Biochemist: The target is RuvC, the resolvase that cuts Holliday junctions in DNA, and the binder is a 68-residue miniprotein.

Target sequence: MFLGFDISTSIIGVSCVDKEGDLLLSHHCDLRKEKDLFEKAEIFRGFLEERRYLQAIVREIWIEEPFMFFSSGGSSAKTMAKLQRFNGMASLVIKEVFGTQPEYVGANEARRTLGIKIPRGTKVKEEILKFVLDKVPPFDVEYTKHGNPRPGYNDRADSVVIALAGRNLWKQKNLES

Starting binder: QYKLTKKELFKLAKILARVIARREARKGGKADEEEIEKIRRAFKKKIKKSFKNKEALEKLLRRLLEKV

The two are predicted to dock like this:
């Protein structure tokens, strides 16, 4: 099985796929109520501890590399530095709970391995969600009674893409050996 | 090394059965939810039958893992 993580300081998406690319689970960890990065890391630890049984079936753990979004911009730089710091903290928590050191993949590489194309003038998150809804049953979006999607659906969808990318990279390595 | 409790083995077996049921329905040419649920119920019966014995549940889990 392949775990994929979409790590952020707000909501972490996590998904698990098998070697055939079929979805086992997709969840999110909501960190928005806490501002302190160490407390966010402890919330995330508790979330993973509840799912520690996945250790028995996990082959590889993959994390989206956040650094590739950092190209320019002063306010962007400060925000990205905080995200990189938290990514490292959360990565250590993942390794501690599951006993497996995670691998990293950039968002562009992950989409490329899956053949996901982002048409000019479209929103990346919308195209990712469309792909996952179409190609990765039983992935679904829950809605409120007011017709709004419940938070975490994009984070879960992004994590599915990371899990599938990790599975594809693993498959490529085994074909070449 | 993390050792699974009987409750965790049961939970994991149900998750794997859901994935396997969907895959088997696709192979049969019908990926509708009714066929998937029929196959899933059959796995659920096997899982419940194994619940009394952790060793039997571990053996069932290993067989399910071979399919995924």
């Amino acid at each position: 099985m392949f775990l994929g993580f979409d790590i952020s300081t707000s909501i972490i998406g996590v998904s698990c796929v098998d070697k055939e690319g079929d979805l086992l689970l997709s969840h999110h960890c909501d960190l928005r109520k806490e501002k302190d990065l160490f407390e966010k890391a402890e919330i995330f630890r508790g979330f993973l501890e509840e799912r520690r049984y996945l250790q028995a079936i996990v082959r590889e753990i993959w994390i989206e590399e956040p650094f590739m979004f950092f190209s320019s911009g002063g306010s962007s730089a400060k925000t990205m530095a905080k995200l990189q710091r938290f990514n490292g903290m959360a990565s250590l928590v993942i390794k501690e709970v599951f006993g497996t050191q995670p691998e990293y993949v950039g968002a562009n590489e992950a989409r490329r391995t899956l053949g996901i194309k982002i048409p000019r003038g479209t929103k990346v998150k919308e195209e990712i969600l469309k792909f996952v809804l179409d190609k990765v049953p039983p992935f679904d979006v829950e809605y409120t009674k007011h017709g709004n999607p419940r938070p975490g659906y994009n984070d879960r969808a992004d994590s599915v893409v990371i899990a599938l990318a990790g599975r594809n990279l693993w498959k490529q390595k085994n074909l070449e050996s | 090394q993390y050792k699974l409790t009987k409750k965790e083995l049961f939970k994991l077996a149900k998750i794997l059965a859901r994935v396997i049921a969907r895959r088997e329905a696709r192979k049969g040419g019908k990926a509708d939810e009714e066929e998937i649920e029929k196959i899933r119920r059959a796995f659920k019966k096997k899982i419940k039958k194994s619940f009394k014995n952790k060793e039997a549940l571990e053996k069932l889990l290993r067989r399910l893992l071979e399919k995924v």

Where is the site?

Structural biologist: It takes in the target's Met1, the strand and loop residues from Asp18 to Leu25, a helical stretch from Glu50 to Ile57, and a loop bearing Pro137 and Pro138. Every structure and outcome we discuss is a computed prediction, with no assay behind it.

Biochemist: The first step puts threonine in place of the binder's Val68. What happens?

Structural biologist: The modelled interaction is essentially unchanged. This terminal residue rests against the target's Met1 and Asp18 either way, as suits two side chains of similar shape. A backbone hydrogen bond to target Lys19 appears without evident benefit, so the starting design remains the incumbent, our best so far.

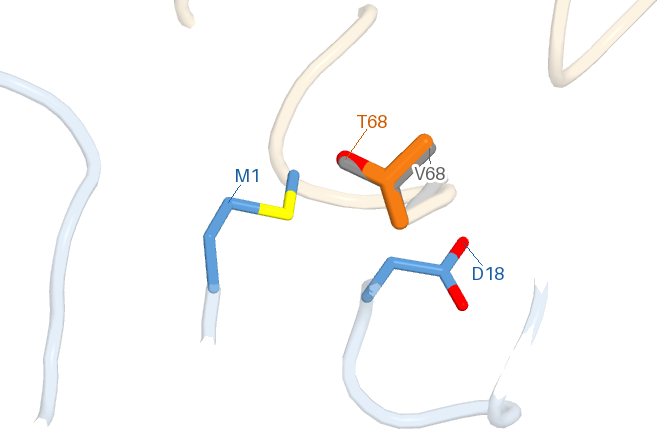
Threonine (orange) in place of binder Val68 (gray), with target Met1 and Asp18 (blue). These views use one predicted model apiece and draw its polar contacts as dashes; the description keeps to bonds found in a majority of the models.

Biochemist: And phenylalanine in place of Val68?

Structural biologist: That is a better predicted binder, and it becomes the incumbent. The target partners are still Met1 and Asp18, but the broad ring probably covers more of them than valine or threonine can. Methionine's flexible, sulfur-containing side chain generally sits well against an aromatic ring.

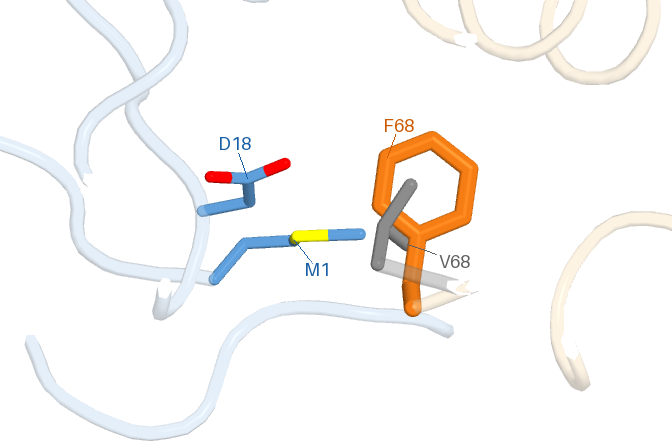
Phenylalanine in place of binder Val68, with target Met1 and Asp18.

Biochemist: What about tyrosine in place of Leu65, in the binder's third helix?

Structural biologist: The calculation disfavors it, so leucine stays. Leucine lies against target Ile57, and tyrosine keeps that contact while also reaching Met1. The contacts don't explain the loss, though a rigid ring with a polar tip may fit this greasy spot less comfortably.

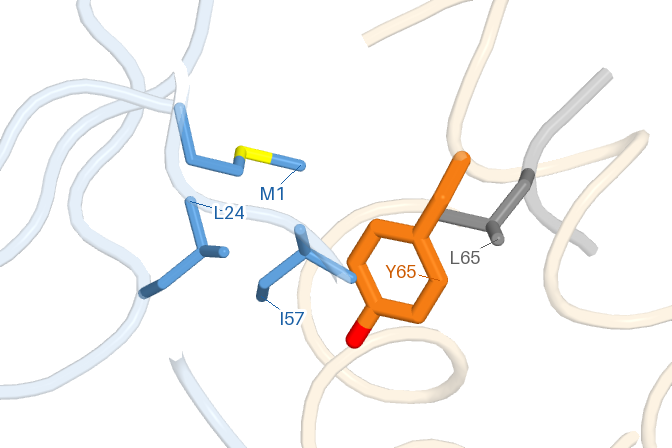
Tyrosine in place of binder Leu65, with target Met1, Leu24 and Ile57.

Biochemist: In the binder's opening loop, how does phenylalanine in place of Leu4 fare?

Structural biologist: It scores level with the incumbent and isn't kept. Both side chains meet the target's Tyr53 and Ala56. Binder Tyr2 gains contact with those residues and Phe68 makes a backbone hydrogen bond to target Lys19, but binder Leu12 loses Tyr53. The rearrangements may simply cancel.

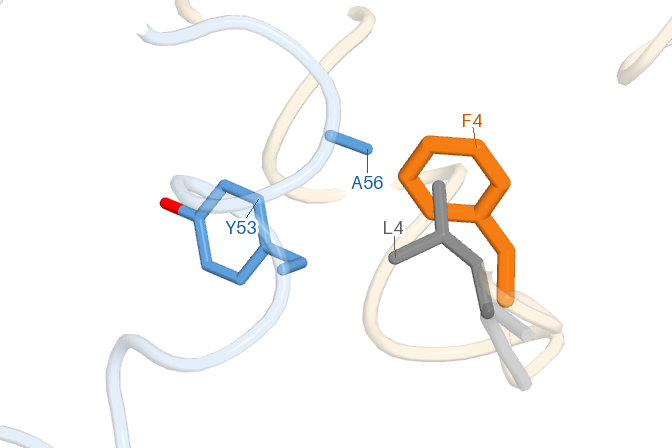
Phenylalanine in place of binder Leu4, with target Tyr53 and Ala56.

Biochemist: Take lysine in place of Arg23, in the binder's first helix.

Structural biologist: The modelled interaction gets stronger, and lysine is carried forward. Arginine forms salt bridges with the target's Asp18 and Asp22 but merely leans on Glu20. Lysine keeps those bridges and pairs with Glu20 too. The charge is the same, so the likely advantage is geometric: a compact ammonium group can settle among the carboxylates.

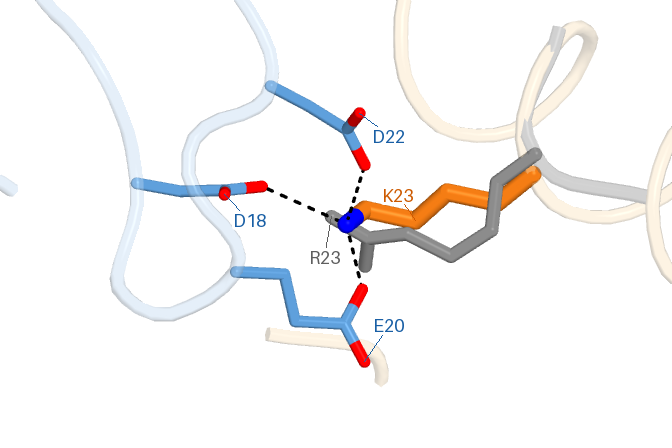
Lysine in place of binder Arg23, with target Asp18, Glu20 and Asp22.

Biochemist: This step changes the first helix in several places: proline in place of Lys11, arginine in place of Leu16, tryptophan in place of Arg22 and arginine in place of Lys23. The result?

Structural biologist: It scores far below the incumbent and is dropped. The binder can't be placed reliably, so there are no new contacts to read. Beforehand, Lys11 lies against target Tyr53, Leu16 grazes Met1, Leu24 and Ile57, Arg22 meets Pro138, and Lys23 bridges the acidic cluster. Proline could disrupt the helix, and arginine at 16 could push a charge into a nonpolar patch, but no swap can be blamed individually.

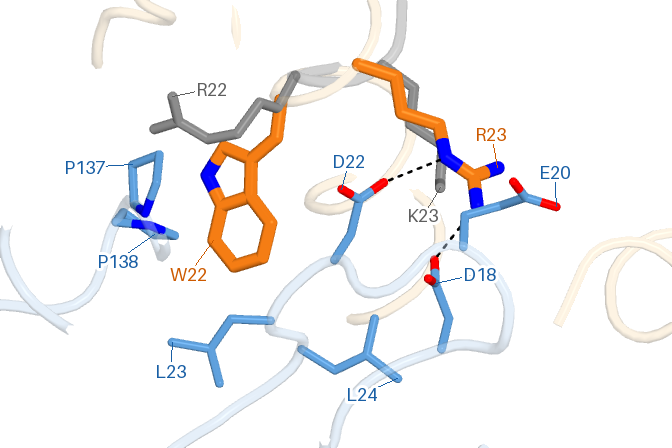
Arginine in place of binder Lys23 and tryptophan in place of Arg22, with target residues including Asp18, Glu20, Asp22, Pro137 and Pro138.

Biochemist: Now the binder gets arginine in place of Tyr2, leucine in place of Ile15, tyrosine in place of Phe43 and phenylalanine in place of Leu61. How does that compare?

Structural biologist: The calculation favors it, and all four swaps enter the incumbent. Phe61, in the third helix, reaches target Ile57, where leucine had no lasting contact. Position 15, in the first helix, keeps target Leu24 and trades Tyr53 for Leu25. Either could improve the hydrophobic fit, though the credit belongs to the set.

Position 43, in the second helix, stays off the interface. Arg2 keeps tyrosine's contact with target Arg52, now with like charges close together, and gives up Gln55. Binder Leu4 also loses Tyr53, so some changes may just be passengers.

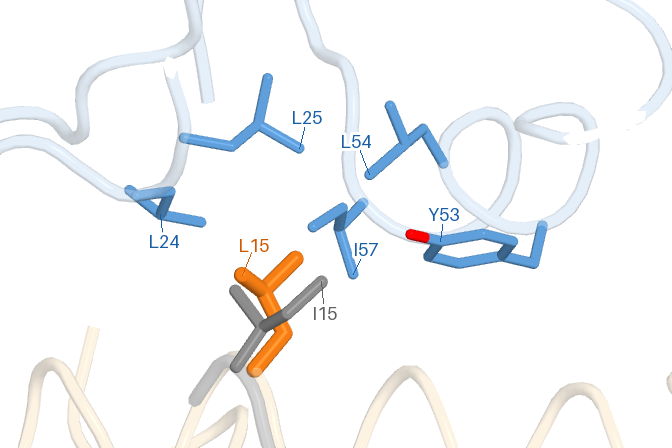
Leucine in place of binder Ile15, with target Leu24, Leu25, Tyr53, Leu54 and Ile57.

Biochemist: What follows from lysine in place of Arg2, phenylalanine in place of Leu4, methionine in place of Leu15 and isoleucine in place of Leu65?

Structural biologist: A much poorer predicted binder, so the incumbent stands. Lys2 moves from target Arg52 to Gln55, Phe4 adds Tyr53 to Ala56, Met15 adds Leu54 to Leu24 and Leu25, and Ile65 still meets Ile57. Binder Arg22 loses target Pro138. Those shifts hardly account for so large a fall. Phe4 was neutral in an earlier design, which casts some suspicion on the other swaps without isolating any.

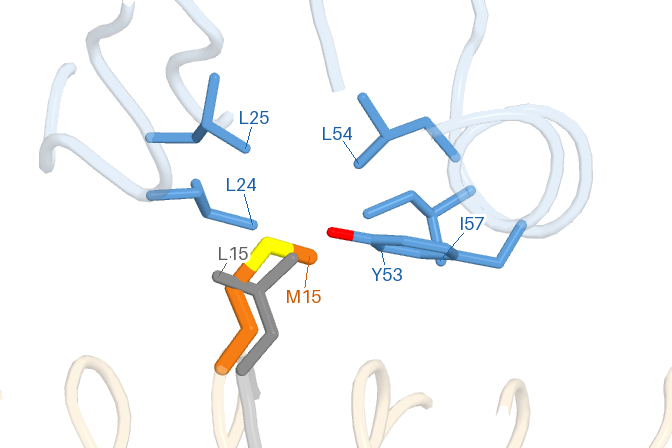
Methionine in place of binder Leu15, with target Leu24, Leu25, Tyr53, Leu54 and Ile57.

Biochemist: Suppose the binder has proline in place of Leu4.

Structural biologist: The calculation has no real preference, and leucine is retained. Leucine's contact with target Ala56 dwindles to a light brush, and binder Arg2 stops resting on Arg52. Since both phenylalanine and proline are tolerated, this loop position seems to contribute little.

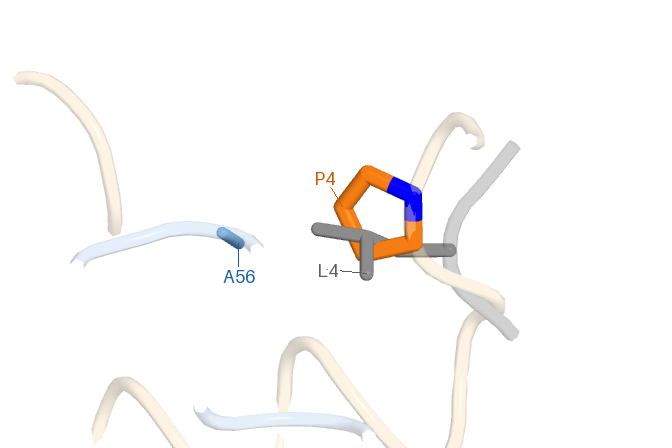
Proline in place of binder Leu4, with target Ala56.

Biochemist: And tyrosine in place of Leu16, on its own?

Structural biologist: The modelled interaction gets much weaker, and the swap is discarded. Leucine only skims the target's Met1, Leu24 and Ile57, whereas tyrosine presses against them. Meanwhile binder Phe61 loses Ile57, and Arg2's charge moves away from target Arg52. What looks like spare room may be too tight for a ring, or too nonpolar for a hydroxyl.

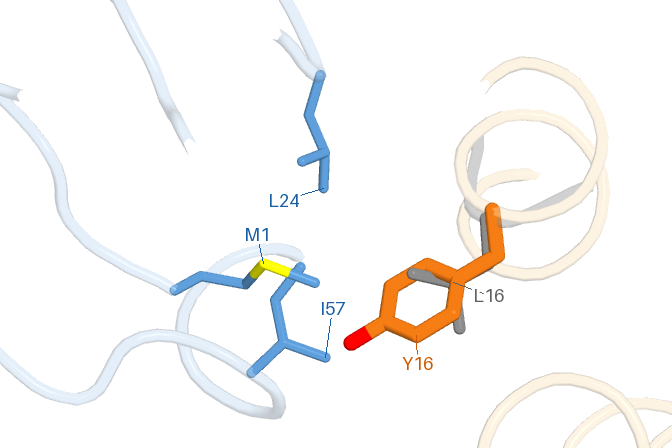
Tyrosine in place of binder Leu16, with target Met1, Leu24 and Ile57.

Biochemist: In the binder's second helix, what does arginine in place of Lys38 do?

Structural biologist: It scores about the same, so lysine remains. Neither side chain engages the target consistently, and the positive charge is preserved.

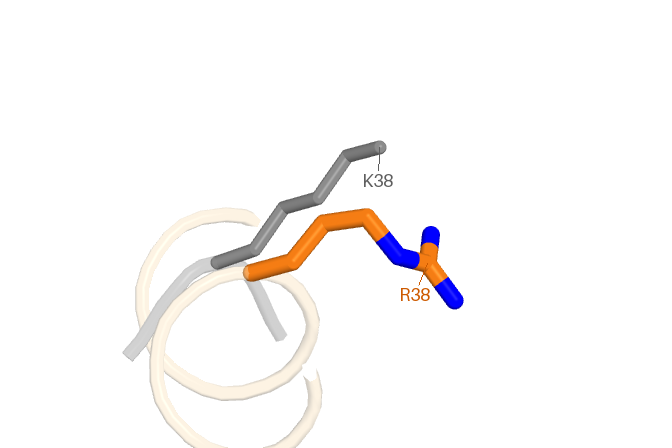
Arginine in place of binder Lys38, with no target residue near enough to draw.

Biochemist: How about phenylalanine in place of Leu15?

Structural biologist: That is strongly disfavored by the calculation, and leucine stays. The ring keeps target Leu24 and Leu25 and adds Tyr53, Leu54 and Ile57. Binder Arg2 even gains a salt bridge to Glu49 and hydrogen bonds to the backbone at Arg52 and Gln55. But binder Leu4 loses Ala56, Glu8 loses Tyr53 and Phe61 loses Ile57. The ring may act as a wedge that shifts the binder, so extra contacts needn't mean a better fit.

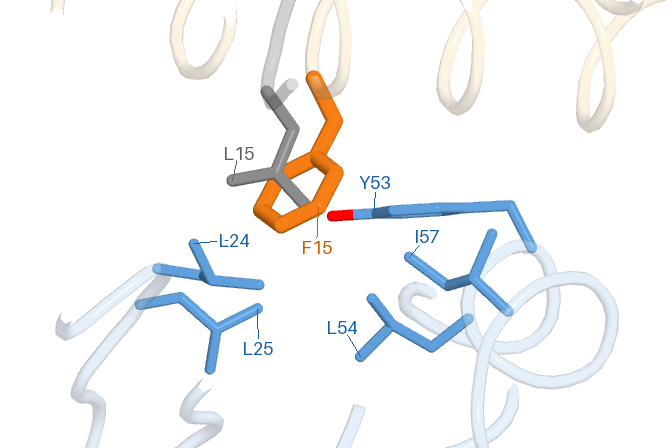
Phenylalanine in place of binder Leu15, with target Leu24, Leu25, Tyr53, Leu54 and Ile57.

Biochemist: What about serine in place of the binder's Asn53?

Structural biologist: Predicted binding hardly moves, and the swap isn't adopted. One small polar residue replaces another in a loop that has no stable contact with the target.

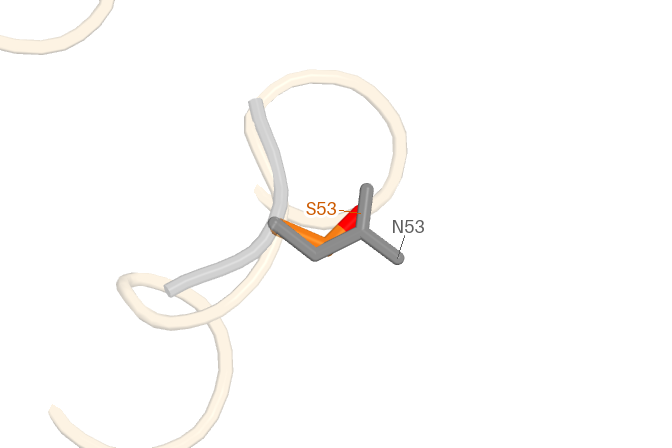
Serine in place of binder Asn53, with no target residue close by.

Biochemist: And glutamate in place of Lys3?

Structural biologist: It ties, more or less, with the incumbent, which keeps its lysine. Neither residue holds on to the target from this loop position, which is probably why reversing the charge matters so little.

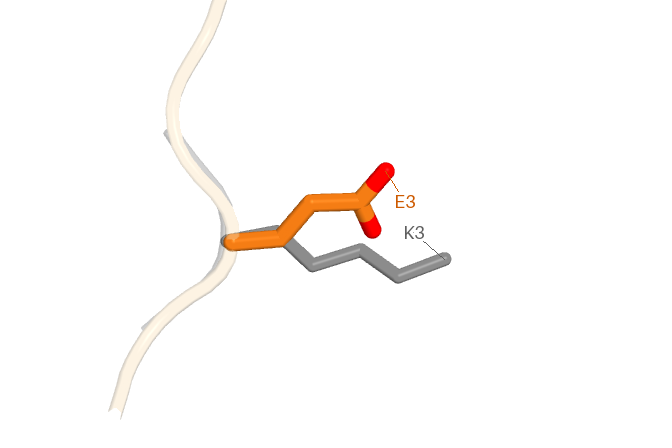
Glutamate in place of binder Lys3, with no target residue in drawing range.

Biochemist: Consider leucine in place of Lys11, tryptophan in place of Leu15, tyrosine in place of Arg18 and tyrosine in place of Phe68.

Structural biologist: Together they score far below the incumbent and are set aside. No trustworthy binding arrangement emerges. In the incumbent, Lys11 meets target Tyr53, Leu15 meets Leu24 and Leu25, Arg18 grazes Leu24, and Phe68 covers Met1 and Asp18. Crowding by tryptophan would fit the phenylalanine result at 15, but the other swaps could contribute.

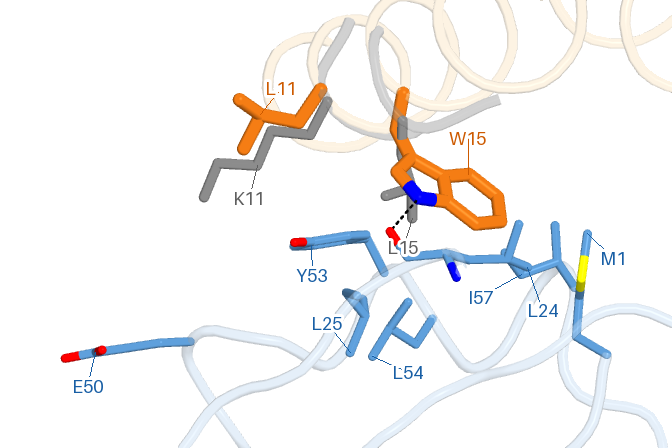
Tryptophan in place of binder Leu15 and leucine in place of Lys11, with target residues including Leu24, Leu25, Tyr53 and Ile57.

Biochemist: Which design comes out best overall?

Structural biologist: The one from the seventh step, carrying Arg2, Leu15, Lys23, Tyr43, Phe61 and Phe68. It is a far better predicted binder than the start, and its interface is modelled with confidence.

Final binder: QRKLTKKELFKLAKLLARVIARKEARKGGKADEEEIEKIRRAYKKKIKKSFKNKEALEKLFRRLLEKF

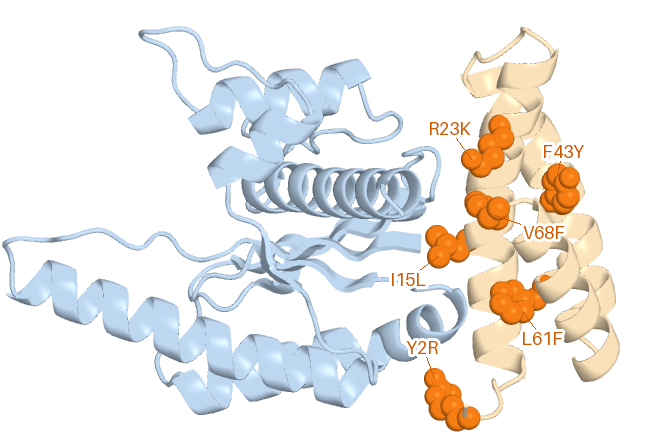
The whole final complex, with the target pale blue, the binder pale orange and side chains that differ from the start as orange spheres.

Biochemist: So what does this target want from a binder?

Structural biologist: The predictions favor a closely fitted hydrophobic face with positive charge beside it. The binder's Leu12, Leu15, Val19, Phe61 and Leu65 cover the target's Leu24, Leu25, Tyr53 and Ile57, with Glu8 and Lys11 also against Tyr53 and Arg22 against Pro137 and Pro138. At the target's acidic cluster, lysine is preferred to arginine at binder position 23, while Arg26 also pairs with Asp22. Phenylalanine is favored at 68, over target Met1 and Asp18. Those two are the gains traced to single swaps.

The swaps tried at binder positions 3, 4, 38 and 53 make little difference alone. At 15, 16 and 65, the predictions favor keeping leucine and avoiding aromatic rings, even when a ring touches more of the target.